Q: What is the starting design, and how does it sit on its target?

A: It is a 79-residue minibinder against the ribonuclease P protein component from Bacteroidales.

Target: MRNFSLKKNERLRSKNDIDKLFTSGESFVIYPFRIVYKFSDSNSSSKASILISIPKKRFKRAVKRNLLRRRTREAYRLNKDTLLHNLPNNHTLNIAFLYISNELHDYSVIEKKMKELLVRLNKEINLTDTDTKTDKI

Starting binder: NIFEEYGDYLLEEKGYSPKEAIKILKEIYKPYIRILGEKYFHSEEIDEDSEDFLKFMDAVLKFMTELEEAIKKLKEEIQ

Every structure and outcome here is computed, and none is measured. The binder's second and third helices surround target Phe22, while the loop between them runs along target Arg13 and Lys15, carrying acidic side chains toward a basic surface.

Q: Quick check on the binder substitutions p.Gly37Ser and p.Glu48Asp: gain, loss, or wash?

A: A predicted gain, so this becomes the parent sequence. Ser37, in the second helix, only grazes the target. The shorter Asp48, in the loop, gives up a salt bridge to target Arg73 but keeps its hydrogen bond to the target's Ile52 backbone and packs against target Leu51. Binder Asp47 now pairs with target Arg13, so the loop may sit better.

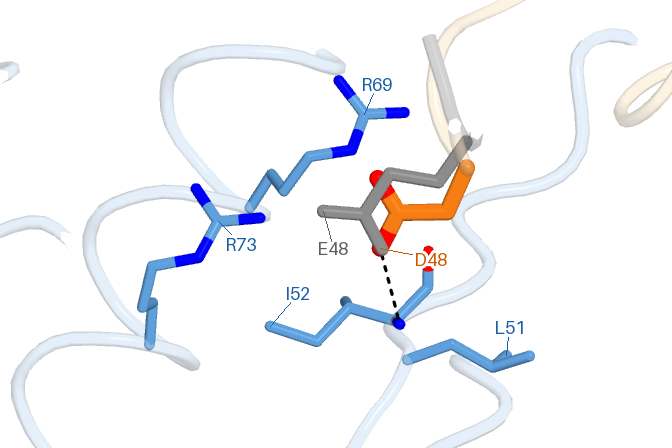
Binder p.Glu48Asp near target Leu51, Ile52, Arg69 and Arg73, with the old side chain gray, the new orange and target residues blue. Dashes in these pictures mark polar contacts in a single prediction; the discussion ignores those that don't recur across predictions.

Q: Do p.Tyr29Val, p.Phe41Tyr and p.Asp47Lys undermine what the parent sequence does well?

A: Yes, the prediction worsens. Val29 cannot make tyrosine's hydrogen bond to the target's Phe22 backbone. Tyr41 bonds to target Asp19 but leaves target Ile18. Lys47 loses the salt bridge to target Arg13, whose charge probably repels it.

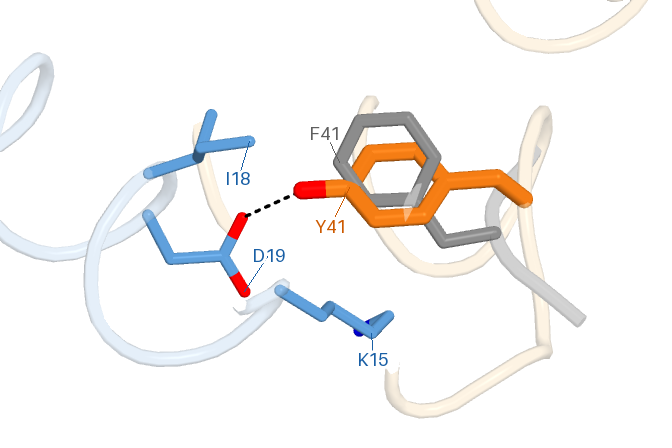
Binder p.Phe41Tyr beside target Lys15, Ile18 and Asp19.

Q: Is binding preserved, improved, or reduced following p.Tyr29Ser, p.Leu54Glu and p.Met64Phe?

A: Reduced, as modelled. In the third helix, Glu54 gains salt bridges to target Arg65 and Arg69, while Phe64 keeps target Phe22 but loses target Arg34. Little Ser29 loses tyrosine's contacts. The new charge pairs apparently cannot compensate.

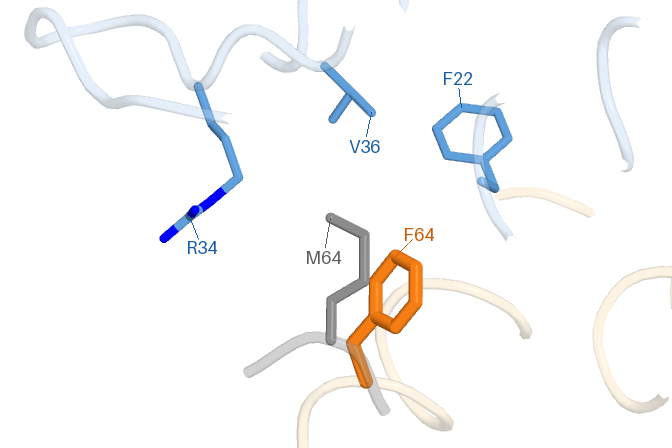
Binder p.Met64Phe beside target Phe22, Arg34 and Val36.

Q: Do p.Asp48Asn and p.Asp58Ser reduce affinity?

A: Yes, predicted affinity falls. Asn48 leaves target Leu51 and Ile52 for the target's Leu12 backbone, and Ser58 no longer rests against target Lys57. Both remove negative charge, which may matter on this basic surface.

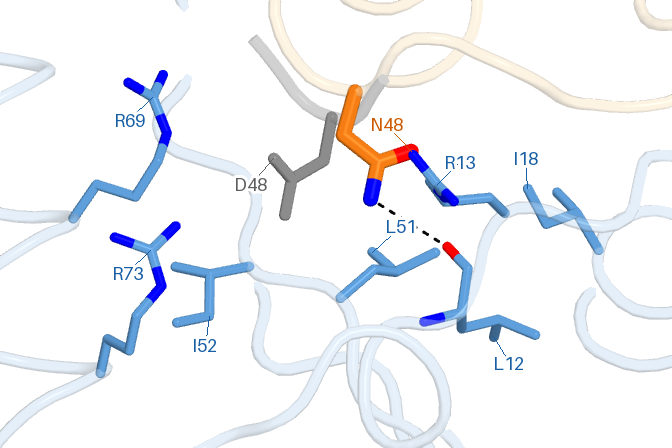
Binder p.Asp48Asn among target Leu12, Arg13, Leu51, Ile52 and neighbors.

Q: Gain, loss, or wash for p.Tyr29Asn with p.Glu68Gln?

A: A predicted wash, and the parent sequence stays. Asn29 hydrogen-bonds to the target backbone at Thr23 instead of Phe22, perhaps standing in for tyrosine. Gln68 loses a hydrogen bond to target Ser27 and a salt bridge to target Arg34, so these seem dispensable here.

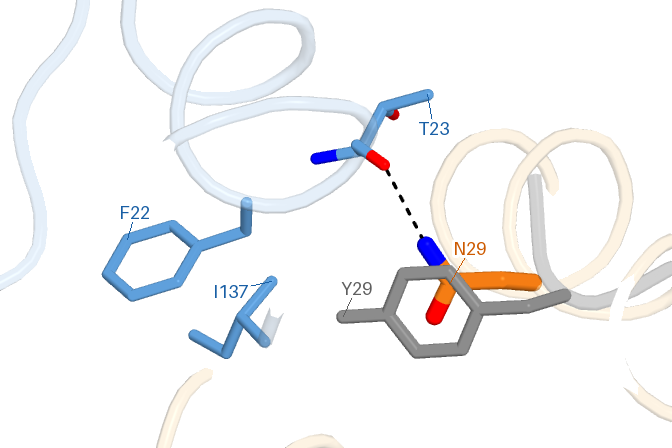
Binder p.Tyr29Asn beside target Phe22, Thr23 and Ile137.

Q: Do p.Lys26Phe and p.Asp58Ile undermine the parent sequence?

A: Yes, severely, in the prediction. Binder Lys26 has no lasting target contact in the parent sequence, and Asp58 lies against target Lys57. Both become hydrophobic, but the variant cannot be placed reliably, so contacts offer no explanation.

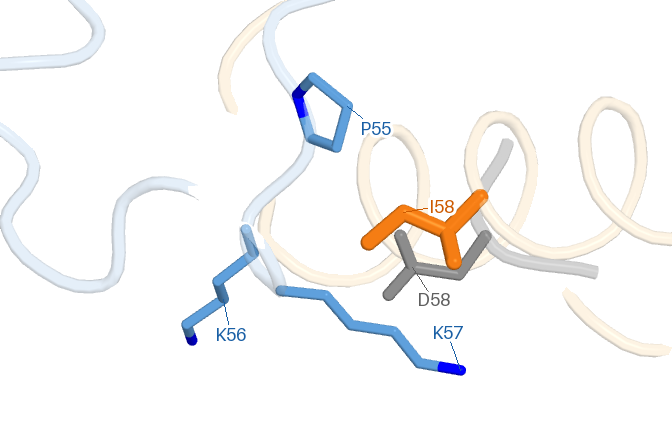
Binder p.Asp58Ile, overlaid on the earlier pose, near target Pro55, Lys56 and Lys57.

Q: How does binding fare after p.Phe56Leu and p.Lys75Glu?

A: It is expected to drop sharply. Binder Phe56 packs against target Ile18 and Phe22, and the smaller leucine holds neither. Position 75 makes no steady contact either way, so lost hydrophobic packing is the likelier cause.

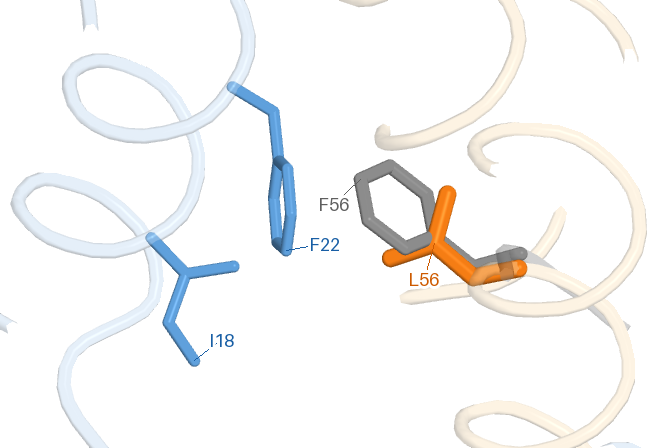
Binder p.Phe56Leu beside target Ile18 and Phe22.

Q: Do p.Ser43Tyr and p.Phe53Trp lower affinity?

A: Yes, computed affinity declines. Loop position 43 still only brushes target Lys15. Trp53 keeps target Leu51 and trades target Ser53 for Ile18. Binder Asp47 and Asp48 lose their contacts, suggesting that the added bulk displaces the loop.

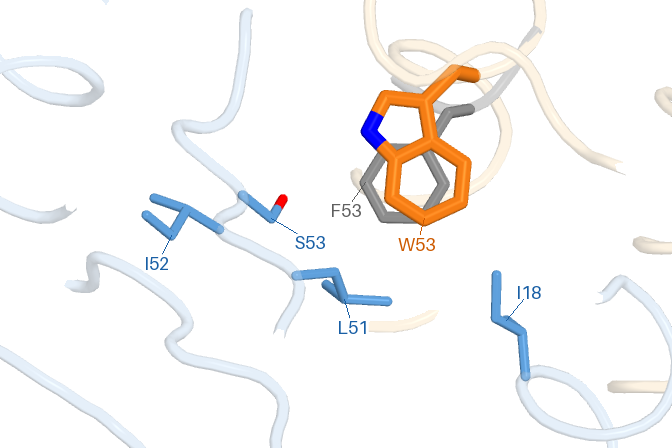
Binder p.Phe53Trp among target Ile18, Leu51, Ile52 and Ser53.

Q: Quick check on p.Phe41Tyr with p.Asp49Phe: gain, loss, or wash?

A: A large predicted loss. Tyr41 again lets go of target Ile18. Phe49 packs against target Arg69, which aspartate only grazed, but the loop loses a negative charge, and binder Asp47's salt bridge to target Arg13 disappears.

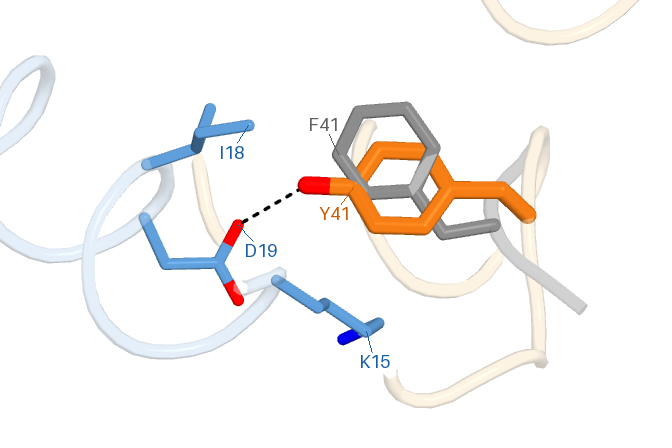
Binder p.Phe41Tyr near target Lys15, Ile18 and Asp19.

Q: Do p.Ser37Thr and p.Met57Val undercut the parent sequence?

A: Yes, the modelled result is poorer. Thr37 adds packing against target Lys15 and Asp19 and hydrogen-bonds to the latter. But Val57 keeps only target Ser53, whereas the long, flexible methionine also reaches target Phe22 and Leu98. That lost reach probably matters.

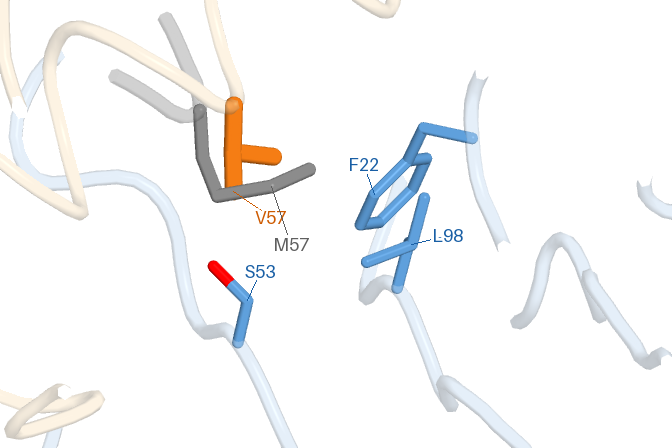
Binder p.Met57Val beside target Phe22, Ser53 and Leu98.

Q: Is binding preserved, improved, or reduced with p.Lys26Asn, p.Ser37Trp and p.Asp48Glu?

A: Greatly reduced, by prediction. Position 26 stays clear of the target. Trp37 spreads over target Lys15, Ile18 and Asp19, possibly crowding binder Phe41, which loses target Ile18. Glu48 reaches target Arg73 but drops the bond to the target's Ile52 backbone.

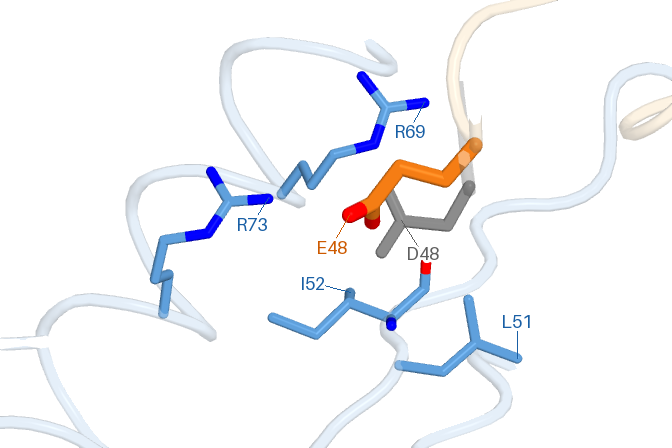
Binder p.Asp48Glu near target Leu51, Ile52, Arg69 and Arg73.

Q: Do p.Asp48Glu, p.Met57Leu and p.Glu68Gln reduce affinity?

A: Yes, it is predicted to weaken. Glu48 exchanges target Leu51 and Ile52 for salt bridges to target Arg11 and Arg73. Leu57 misses target Leu98, and Gln68 leaves target Ser27 and Arg34 for Asp135. New salt bridges again seem no replacement for fit.

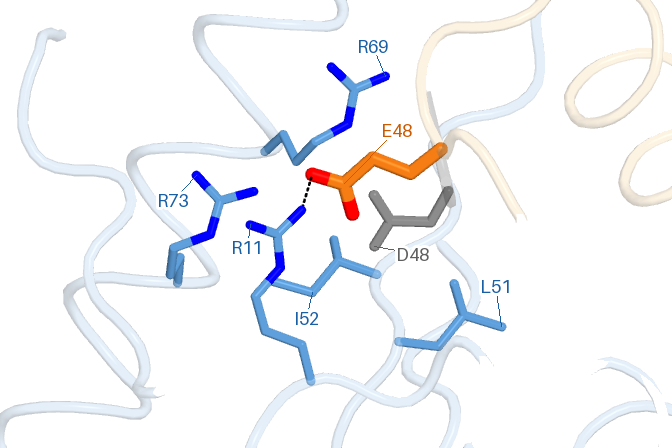
Binder p.Asp48Glu among target Arg11, Leu51, Ile52, Arg69 and Arg73.

Q: Gain, loss, or wash for p.Ile46Asp, p.Asp49Tyr and p.Val60Ile?

A: A large computed loss. Binder Ile46 packs against target Lys15 and Ile18 and bonds backbone to backbone with target Arg13. Aspartate loses all this, plausibly unmooring the loop. Tyr49 engages target Arg69 and Arg73, and position 60 keeps target Phe22.

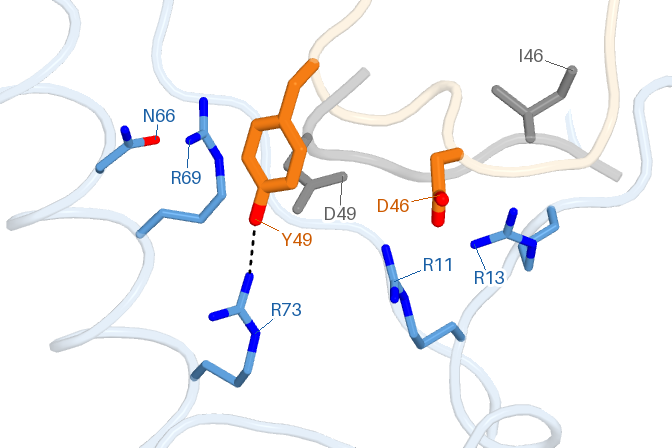
Binder p.Ile46Asp and p.Asp49Tyr near target Arg11, Arg13, Arg69 and Arg73, with the old binder overlaid on the new pose.

Q: Do p.Ser37Gly, p.Ile46Glu and p.Asp48Glu undermine the parent sequence?

A: Yes, they are predicted to. Glu46 keeps the backbone bond to target Arg13 but loses isoleucine's packing. Gly37 still only grazes the target, and Glu48 swaps target Leu51 for Arg73. Those reversions undo the first step, so Glu46 cannot take sole blame.

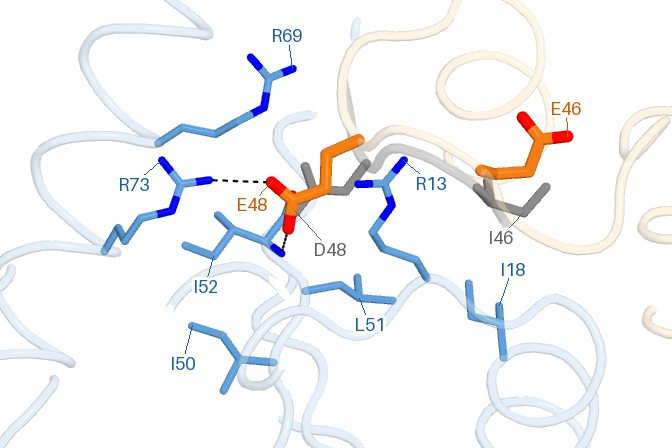
Binder p.Asp48Glu and p.Ile46Glu among target Arg13, Ile18, Leu51, Ile52 and Arg73.

Q: Is binding preserved, improved, or reduced following p.Asp47Glu, p.Asp58Glu and p.Leu61Glu?

A: Improved, as modelled, and all three enter the parent sequence. The longer Glu47 keeps the salt bridge to target Arg13 and also packs against it. Glu58 only skims target Lys57, and Glu61, like leucine, makes just glancing contact. Its added negative charge may also help.

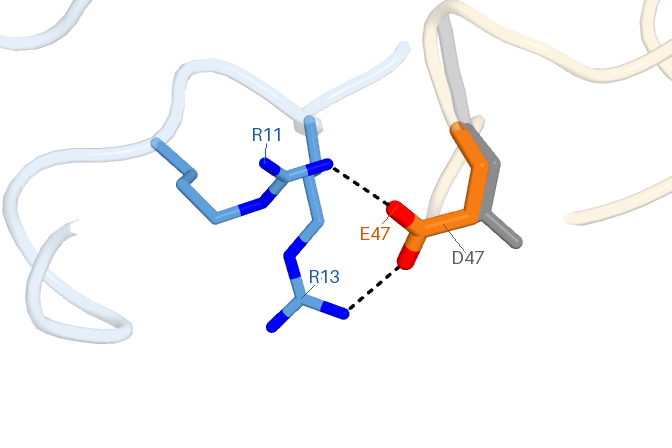
Binder p.Asp47Glu beside target Arg11 and Arg13.

Q: Do p.Lys30Arg and p.Phe53Tyr reduce affinity?

A: Yes, predicted affinity falls steeply. Position 30, in the second helix, still rests on target Thr23. Tyr53 keeps target Leu51 and bonds to the target's Ile52 backbone, but loses target Ser53. The site may have little room beyond phenylalanine, though these contacts hardly explain so large a drop.

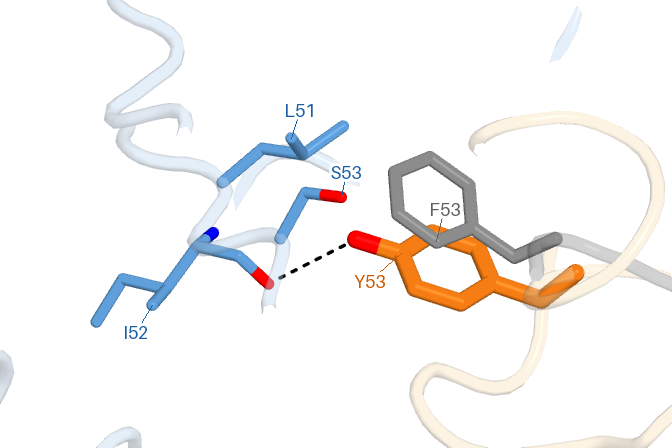
Binder p.Phe53Tyr beside target Leu51, Ile52 and Ser53.

Q: Quick check on p.Pro31Lys with p.Ala59Glu: gain, loss, or wash?

A: A predicted gain, and both are kept. Neither position steadily touches the target before or after, and binder Ser37 loses contact with target Asp19, so the interface does not explain it. Removing proline may stabilize the second helix.

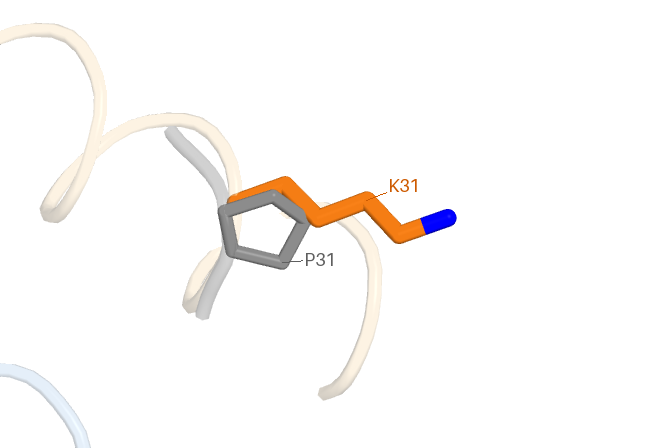
Binder p.Pro31Lys, with no target residue close enough to draw.

Q: Which design is best overall?

A: This latest one, predicted to be far better than the start, with a confidently modelled interface. It carries p.Pro31Lys, p.Gly37Ser, p.Asp47Glu, p.Glu48Asp, p.Asp58Glu, p.Ala59Glu and p.Leu61Glu.

Final binder: NIFEEYGDYLLEEKGYSPKEAIKILKEIYKKYIRILSEKYFHSEEIEDDSEDFLKFMEEVEKFMTELEEAIKKLKEEIQ

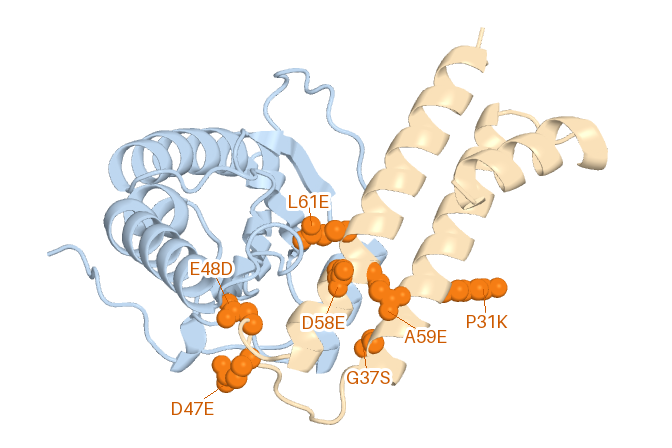
The final complex, target pale blue and binder pale orange, with side chains that differ from the start as orange spheres.

Q: What does this target want from a binder?

A: Substitutions always come in groups, so individual preferences are inferences. The predictions favor hydrophobic cover for target Ile18, Phe22, Leu51 and Leu98, supplied by binder Phe41, Ile46, Phe53, Phe56 and Met57, with Ile33, Val60 and Met64 alongside. They favor an acidic loop, with binder Glu47 against target Arg13 and the short Asp48 at the target's Ile52 backbone. Binder position 29 seems to want a side chain that can hydrogen-bond to the target backbone, while 37 suits a small one.

The predictions disfavor shrinking binder 56 or 57, enlarging 41 or 53, charging 46, placing an aromatic at 49, and removing negative charge from 47, 48 or 58. Extra salt bridges appear to be a poor trade for that packing or the loop's fit.